The target is erythronate-4-phosphate dehydrogenase from Gammaproteobacteria, or a portion of it: MKILVDENMPYARDLFSRLGEVTAVPGRPIPVAQLADADALMVRSVTKVNESLLAGKPIKFVGTATAGTDHVDEAWLKQAGIGFFRCTWL

The starting binder is a 118-residue nanobody: QVQLVETGGGLVQPGGSLKLSCAASGSIDDDYLVGWYRQAPGKQRELVATMLSPDVIISEDSVKGRFTISRDNAKNTVYLQMNSLKPEDTAVYYCNALAFDDDRADYWGQGTQVTVSS

This is the structural model for those sequences.
């Protein structure tokens, strides 16, 4: 399992290292080459998560540790069958 | 200050079922990442299943469709329902609860043995 984590989320990097191969990435922009084969993406509000970012990618779930989710198109994620969670502990 | 105690392990025939329980001595709520790990003899401890949220569960491919993680916050208990058991599932199973606060508390149980053999 390949997991991309925003480089400014050190707690999430530590957590997800137990679940799979973690790569820290810039949030603006997310590197297309690494996104092309990633299973999961952890973001902050600087990353707009929508169809333009994730259509055609193998992403299975997206997580954010932000108070709001305006940067995430949750309706599109649901349509695409991509799991989404917001967690106060990331 | 949280102790985790696994129960429900034992010897079972291939194709059998077991349900593991993990009782916590203190409150474990949605601010804890809960999971099950296993370690076979001579191998590294590996993830079996973890619950990122009630709707987002990660399981190893080898156990998908056979193992189900669940939690009961009122009872401070985490479960692993194991169906269609195979000899390859033989291992010590560990419960884990990870708190993401300033202390980063990472709690592990002592483990329970699961043996799948004819």
């Amino acid at each position: 399992m390949k997991i991309l984590v925003d480089e400014n989320m050190p707690y999430a990097r530590d957590l997800f290292s137990r679940l799979g191969e973690v790569t820290a990435v810039p949030g603006r922009p997310i590197p297309v080459a690494q996104l092309a084969d990633a299973d999961a993406l952890m973001v902050r509000s600087v990353t707009k998560v929508n169809e333009s970012l994730l259509a055609g990618k193998p992403i299975k779930f997206v997580g954010t540790a932000t108070a709001g989710t305006d940067h995430v198109d949750e309706a599109w994620l649901k349509q695409a069958g991509i799991g989404f969670f917001r967690c106060t502990w990331l | 200050q949280v102790q985790l105690v696994e129960t429900g392990g034992g010897l079972v025939q291939p194709g059998g079922s077991l349900k593991l329980s993990c009782a916590a001595s203190g409150s474990i709520d949605d601010d804890y990442l809960v999971g099950w790990y296993r370690q076979a003899p001579g191998k590294q401890r590996e993830l079996v299943a973890t619950m990122l949220s009630p709707d987002v569960i990660i399981s190893e491919d080898s156990v998908k469709g056979r193992f189900t993680i669940s939690r009961d916050n009122a009872k401070n208990t985490v479960y692993l329902q194991m169906n269609s058991l195979k000899p390859e599932d033989t291992a010590v199973y560990y419960c884990n609860a990870l708190a993401f606060d300033d202390d980063r508390a990472d709690y592990w149980g002592q483990g329970t043995q699961v043996t799948v053999s004819s």

Residues are numbered sequentially along each chain, not by an antibody scheme. All structures here are predicted, and the binding outcomes are computed from them rather than measured.

The site is largely hydrophobic. The target presents L15, F16 and L19 on a helical surface, F61 and F85 on strands, and M1, Y11 and W89 on loops, with the charged D14 and R18 alongside.

In the starting binder, CDR2 residues L52, V56 and I58 cover the strands, while T50 and framework residue L47 rest on target L19. Binder L33 in CDR1 and F100 in CDR3 meet target L15. CDR3 also supplies polar contacts: N96 and D106 engage target R18, and R104 pairs with target D14. Each mutant below is made from, and compared with, the best binder so far, called the incumbent.

## Mutant 1: D30->E

For D30->E, the prediction is no real change from the incumbent. This CDR1 aspartate only grazes target W89, and the longer glutamate keeps the charge without finding a steady partner. The starting design stays.

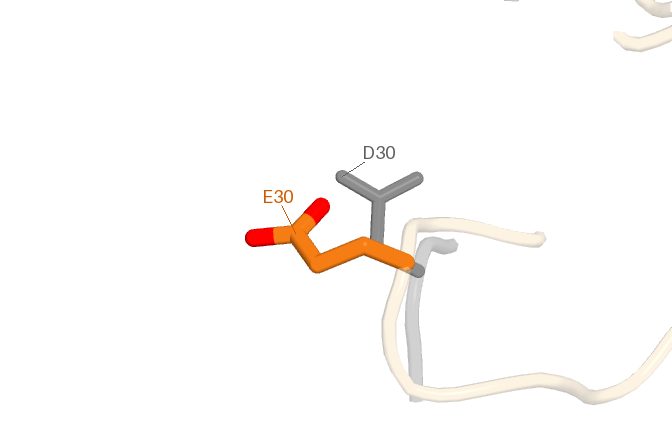
D30->E, with the old side chain gray and the new one orange; target residues, blue in these close-ups, are too distant to appear here. Each close-up shows one of several predicted models, with close polar atoms joined by dashes; the text goes by what most predictions agree on, which may be fewer bonds.

## Mutant 2: D55->N

With D55->N, predicted binding holds about steady. The swap removes a negative charge from CDR2, but neither side chain has a lasting contact with the target. It is not adopted.

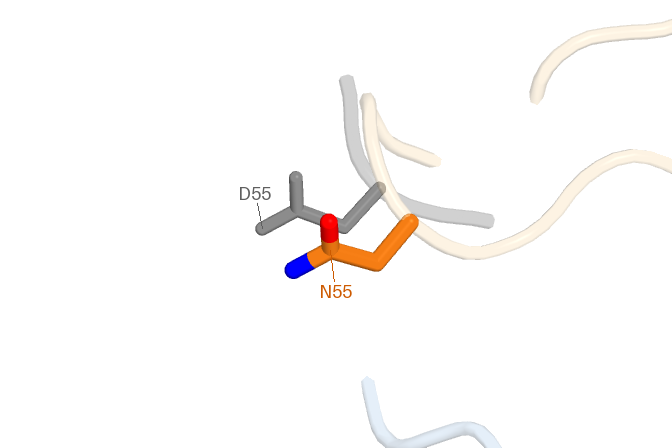
D55->N, with no target residue near enough to draw.

## Mutant 3: N96->Q/F100->V

In the model, N96->Q/F100->V makes the nanobody bind far worse. In CDR3, N96 hydrogen-bonds to target R18, and F100 lies against target Y11, L15 and W89. Lengthening the amide could spoil the bond, and valine offers much less surface than a ring. The mutant cannot be placed reliably, so both reasons are inferences, and neither swap can be singled out.

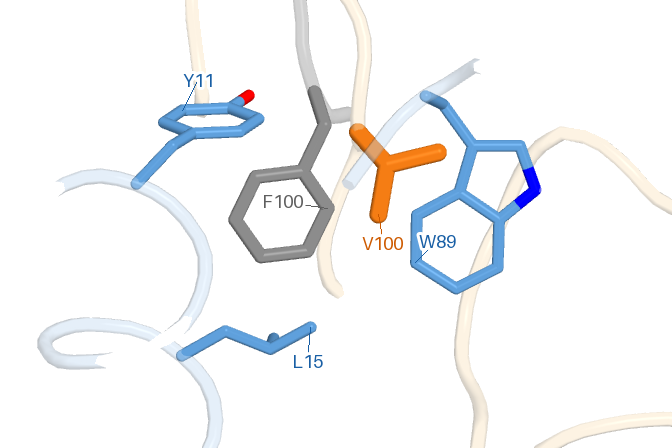
F100->V beside target Y11, L15 and W89.

## Mutant 4: L33->E

Applied to this binder, L33->E is predicted to be detrimental. The CDR1 leucine sits against target L15, whereas the glutamate mutant has no dependable binding geometry. A likely reason is the cost of stripping water from a carboxylate to set it against a nonpolar surface.

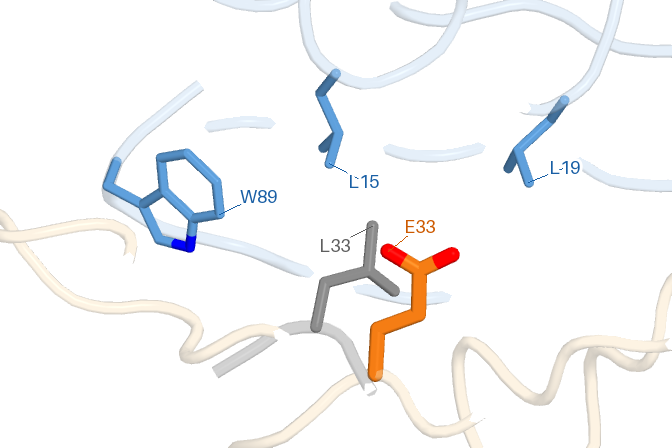
L33->E with target L15, L19 and W89.

## Mutant 5: L33->D/F100->T

One would expect L33->D/F100->T to bind far more weakly than the incumbent. Both original residues bring hydrophobic surface to target L15, and both replacements are smaller and more polar. The new contacts are uncertain, but the pair probably gives up too much nonpolar packing.

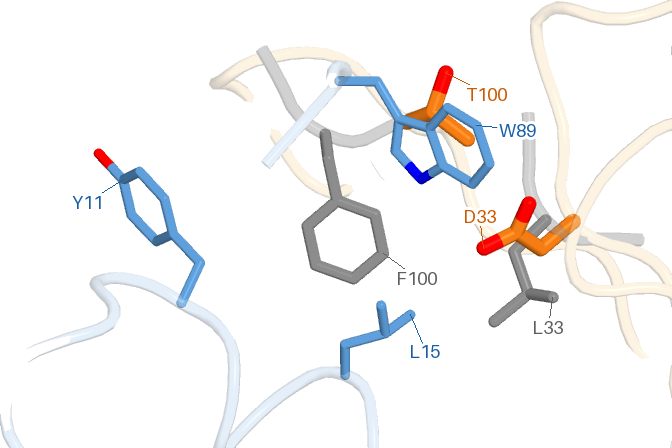
L33->D/F100->T near target Y11, L15 and W89.

## Mutant 6: D30->E/I58->V

Predicted affinity after D30->E/I58->V stands above that of the incumbent. In CDR2, valine preserves the isoleucine's contacts with target M1 and F61 while being a carbon smaller. Binder E30 again has no steady partner. Since D30->E alone is neutral, a better fit at position 58 is plausible, though the swaps may act together. Both are carried forward.

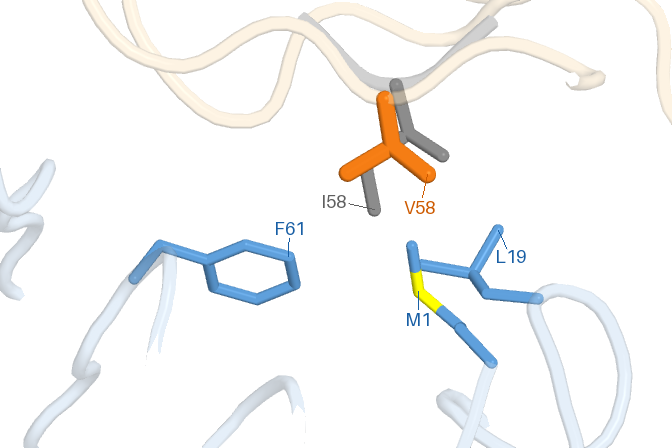
I58->V against target M1, L19 and F61.

## Mutant 7: N96->I

N96->I is computed to be a large regression from the incumbent. Isoleucine cannot reproduce the hydrogen bond from this CDR3 asparagine to target R18, and no trustworthy pose emerges. Made alone, the swap suggests that the arginine needs a polar partner here.

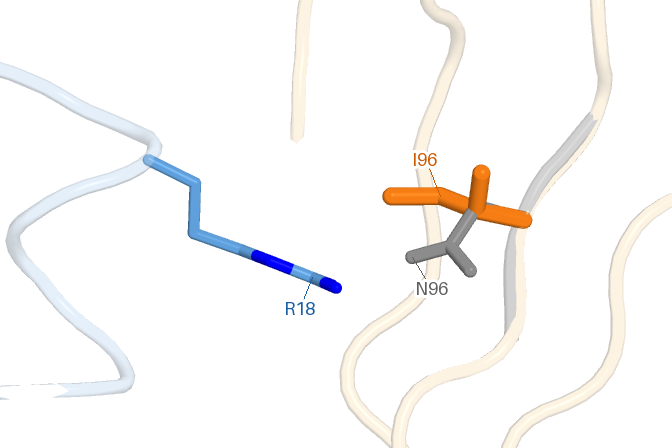
N96->I laid onto the earlier design's pose, beside target R18.

## Mutant 8: L33->F

With L33->F, modelled binding stays about the same. The ring keeps the contact with target L15 and also reaches F16 and F85, while binder L52 trades target F16 for L19. Position 33 seems to accept a larger hydrophobe, but extra contacts need not bring a net gain. Leucine stays.

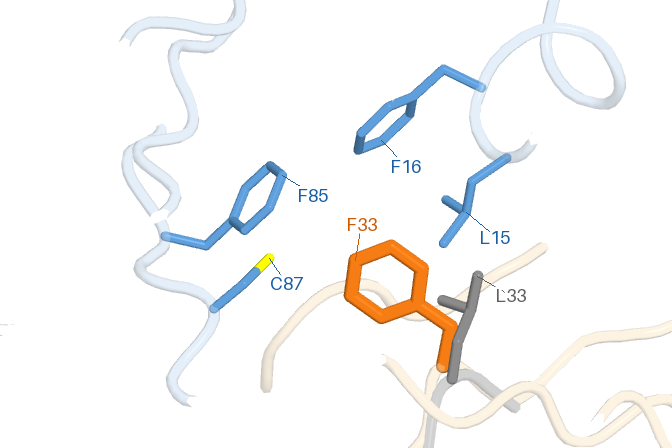
L33->F among target L15, F16, F85 and C87.

## Mutant 9: T50->I/L98->I

T50->I/L98->I leaves the nanobody binding much as before, according to the model. In CDR2, I50 rests on target L19 as the threonine does. In CDR3, the leucine's packing against target L15 gives way to glancing contact with L15 and R18. The effects may be small or may cancel, and neither swap is kept.

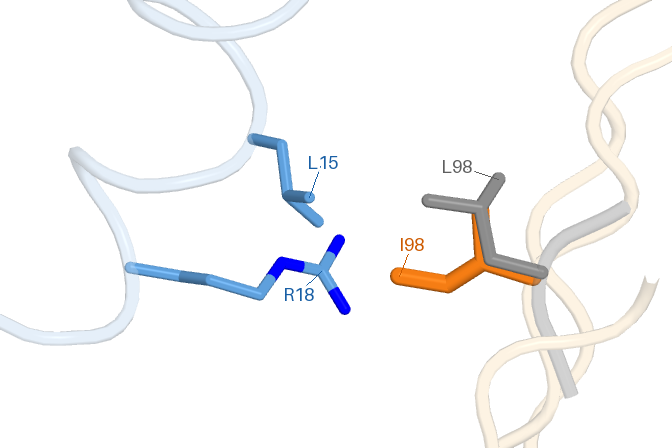
L98->I next to target L15 and R18.

## Mutant 10: L98->T

L98->T is predicted to benefit binding. Where leucine offers only nonpolar contact with target L15, threonine hydrogen-bonds to target R18. It is branched like isoleucine but carries a hydroxyl, which probably suits this boundary between hydrophobic and charged surface.

The wider interface shifts too. Binder E30 gains a backbone hydrogen bond to target T88, framework Y37 meets target R18, and L52 reaches target L19. Binder V56 and F100 lose their packing with target F84 and W89, respectively. This mutant becomes the incumbent.

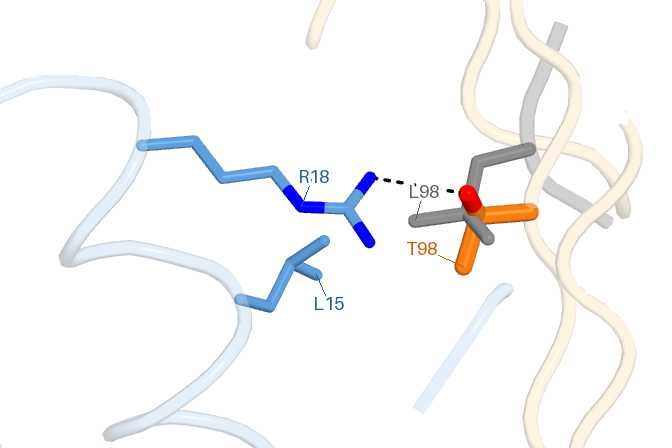
L98->T next to target L15 and R18.

## Mutant 11: R104->L/A105->Y

One would expect R104->L/A105->Y to bind more tightly than the incumbent. By now, CDR3 residue R104 only brushes target D14, its original salt-bridge partner. The leucine lightly touches target L15, and position 105 has no steady contact before or after. Removing a positive charge near target R18 might help, but the contacts do not settle the cause. Both swaps are kept.

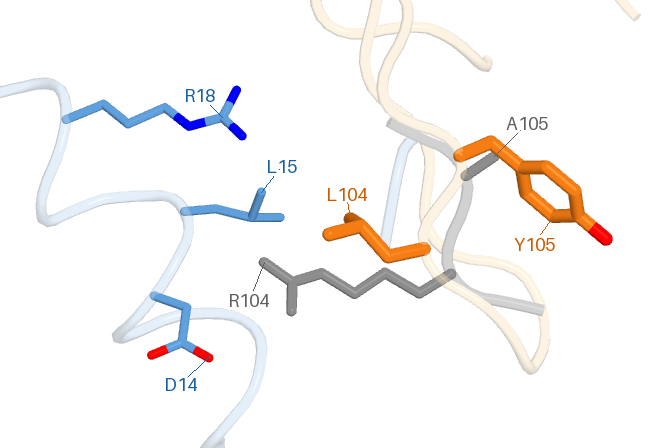
R104->L/A105->Y with target D14, L15 and R18.

## Mutant 12: D31->T

Computed affinity after D31->T is about level with the incumbent's. Either side chain at this CDR1 position merely skims target T88 and W89, suggesting that the charge matters little. Aspartate remains.

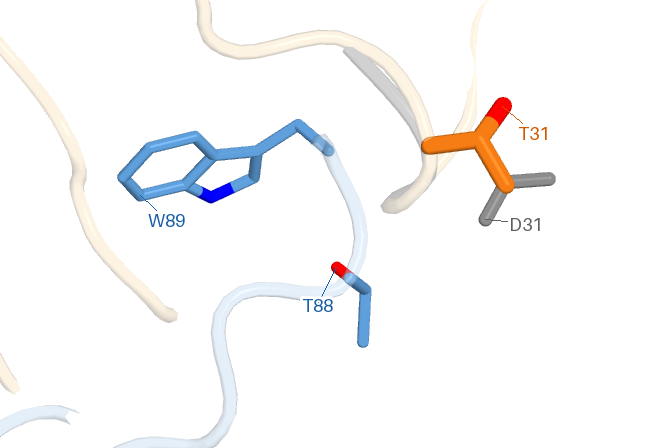
D31->T near target T88 and W89.

## Mutant 13: D55->N

On this background, D55->N is a predicted improvement on the incumbent. Position 55 still makes no steady contact. Elsewhere, binder L104 gains packing with target Y11, and binder F100 loses it with target L90. Any benefit appears indirect, and it shows that a swap that is neutral in one sequence can matter in another. N55 is carried forward.

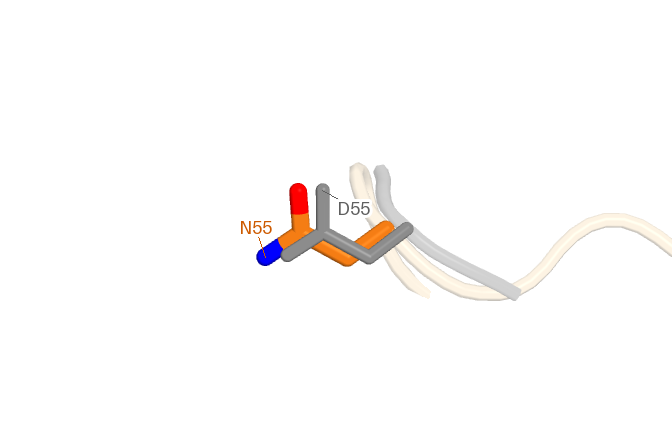
D55->N, with no target residue within drawing distance.

## Mutant 14: D31->P/L52->N

With D31->P/L52->N, predicted binding weakens sharply. Binder D31 is peripheral, but L52 in CDR2 nestles among target L19, F61, F85 and W89, with a backbone hydrogen bond to W89. The mutant has no convincing placement. An amide probably suits that hydrophobic cluster poorly, although proline could also distort CDR1.

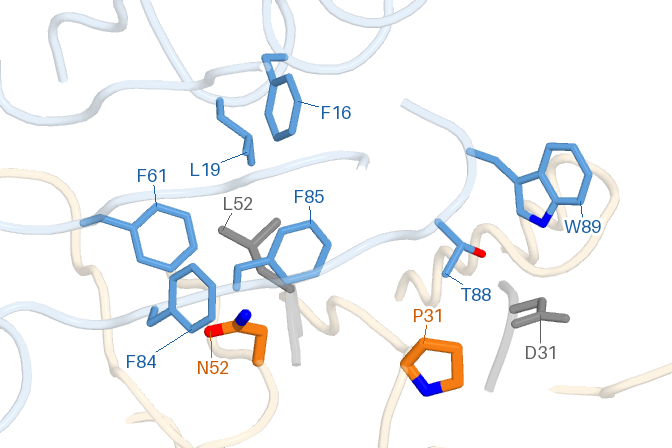
D31->P/L52->N with target F16, L19, F61, F84, F85, T88 and W89.

## Mutant 15: V58->I/L104->R

V58->I/L104->R, which restores two starting residues, makes the modelled nanobody bind far worse. Binder V58 touches target M1, L19 and F61, while isoleucine retains only M1. At position 104, packing against target Y11 gives way to a positive charge close to target R18.

Binder L52 and S53 also lose target L19 and F85, respectively, although F100 gains target L15 and L90. Poorer CDR2 seating and charge repulsion may both contribute.

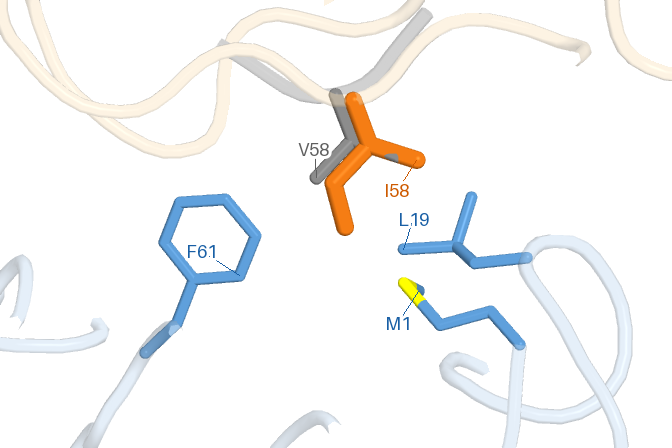
V58->I with target M1, L19 and F61.

## Mutant 16: Y32->Q

Applied to the incumbent, Y32->Q is predicted to be highly detrimental. Both CDR1 side chains only graze target W89, so direct contact explains little. However, binder F100 loses its backbone-to-backbone hydrogen bond with target W89, and T98 loses its packing against target L15. New contacts from binder F100 to target L90 and binder D102 to target Y11 apparently do not compensate. The tyrosine may help hold CDR3 in shape.

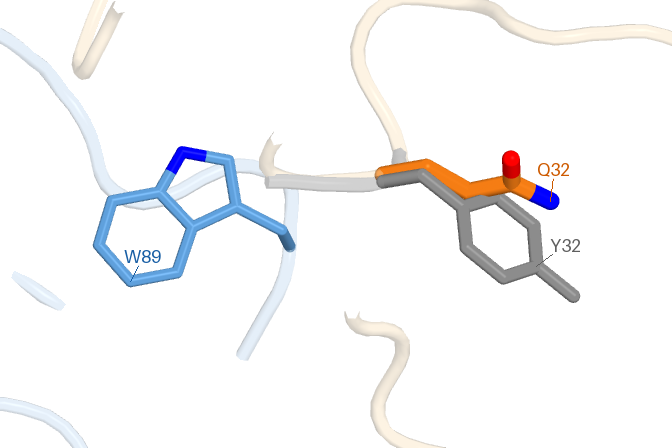
Y32->Q beside target W89.

## Mutant 17: L33->V/L104->I

L33->V/L104->I is expected to bind much more weakly than the incumbent. Both positions keep their target partners: L15 and W89 for residue 33, and Y11 for residue 104. Yet binder E30 loses its backbone bond to target T88, and L52 loses both its bond and its packing with target W89, despite added packing elsewhere by L52 and F100. Branching next to the backbone may shift the binder against this target loop, though the responsible swap is unknown.

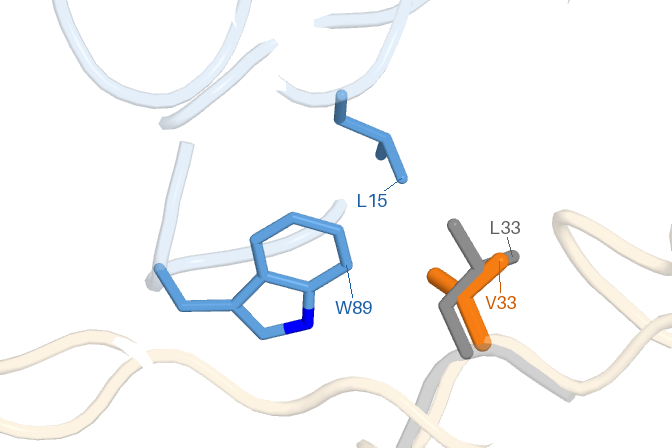
L33->V against target L15 and W89.

## Mutant 18: Y32->K/F100->I

Modelled affinity after Y32->K/F100->I falls below the incumbent's. Lysine loses the tyrosine's light touch on target W89. Isoleucine still meets target Y11 but lacks the backbone bond to W89, and binder N96 loses its bond to target R18. Binder D102 gains a backbone bond to target Y11, and L104 gains packing with target D14 and L15. This suggests a less favorable CDR3 arrangement, which either swap could cause.

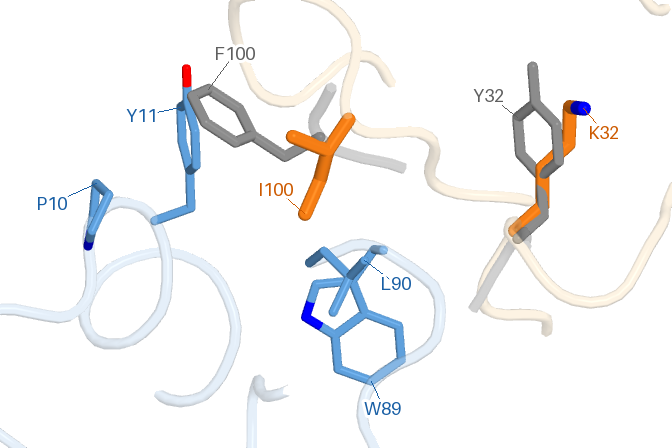
Y32->K/F100->I with target P10, Y11, W89 and L90.

## Mutant 19: A99->Y

For A99->Y, the prediction is a regression from the incumbent. Despite its size, tyrosine at this CDR3 position makes only the same marginal contact with target W89 as alanine. Binder F100 gains target L90, while L104 loses target Y11, so the added bulk may displace the loop. Alanine stays.

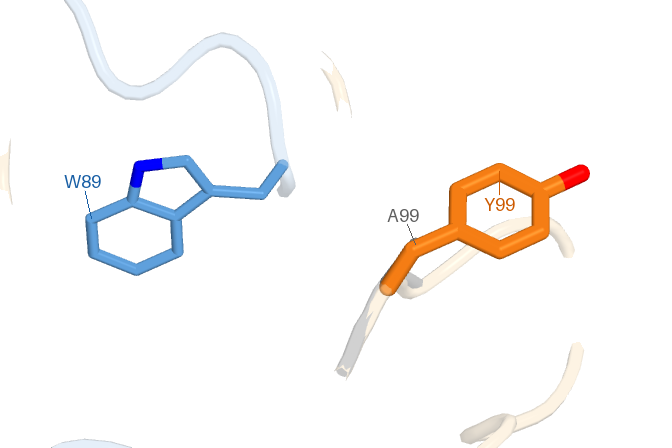
A99->Y beside target W89.

## The resulting design

The best design overall carries D30->E/D55->N/I58->V/L98->T/R104->L/A105->Y: QVQLVETGGGLVQPGGSLKLSCAASGSIDEDYLVGWYRQAPGKQRELVATMLSPNVIVSEDSVKGRFTISRDNAKNTVYLQMNSLKPEDTAVYYCNATAFDDDLYDYWGQGTQVTVSS

It is predicted to bind far better than the start, and its interface is modelled with confidence.

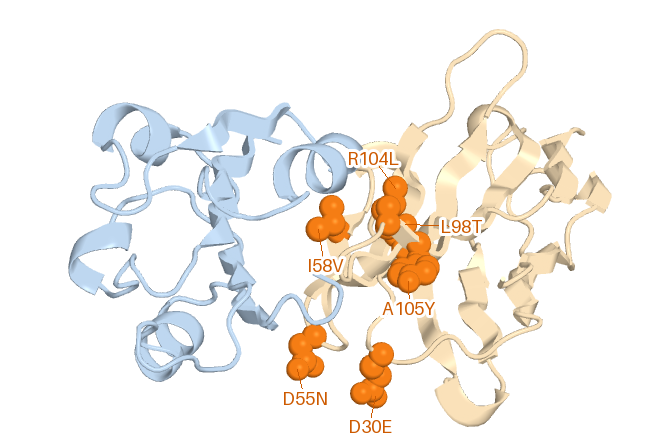
The final complex, with the target pale blue, the binder pale orange and side chains that differ from the start as orange spheres.

## What this target wants

The predictions favor well-fitted hydrophobic side chains over the target's helical and strand surfaces. Binder L52, V56 and V58 cover the region around target F61, with L47 and T50 on target L19. Position 33 accepts leucine or phenylalanine against target L15. The best design sets F100 and L104 against target Y11, though neither position is varied alone.

Around target R18, the predictions favor polar partners: asparagine at binder position 96 and threonine at 98, alongside the salt bridge from D106. They also favor keeping the backbone hydrogen bonds from binder E30, L52 and F100 to the target's T88 and W89 loop, with tyrosine at binder position 32 and a small residue at 99 as likely supports.

They argue against an acid at binder position 33, a hydrophobe at 96 and bulk at 99. On the less certain evidence of paired swaps, they also discourage a polar residue at 52, a smaller nonaromatic one at 100, valine at 33 and a positive charge at 104 near target R18.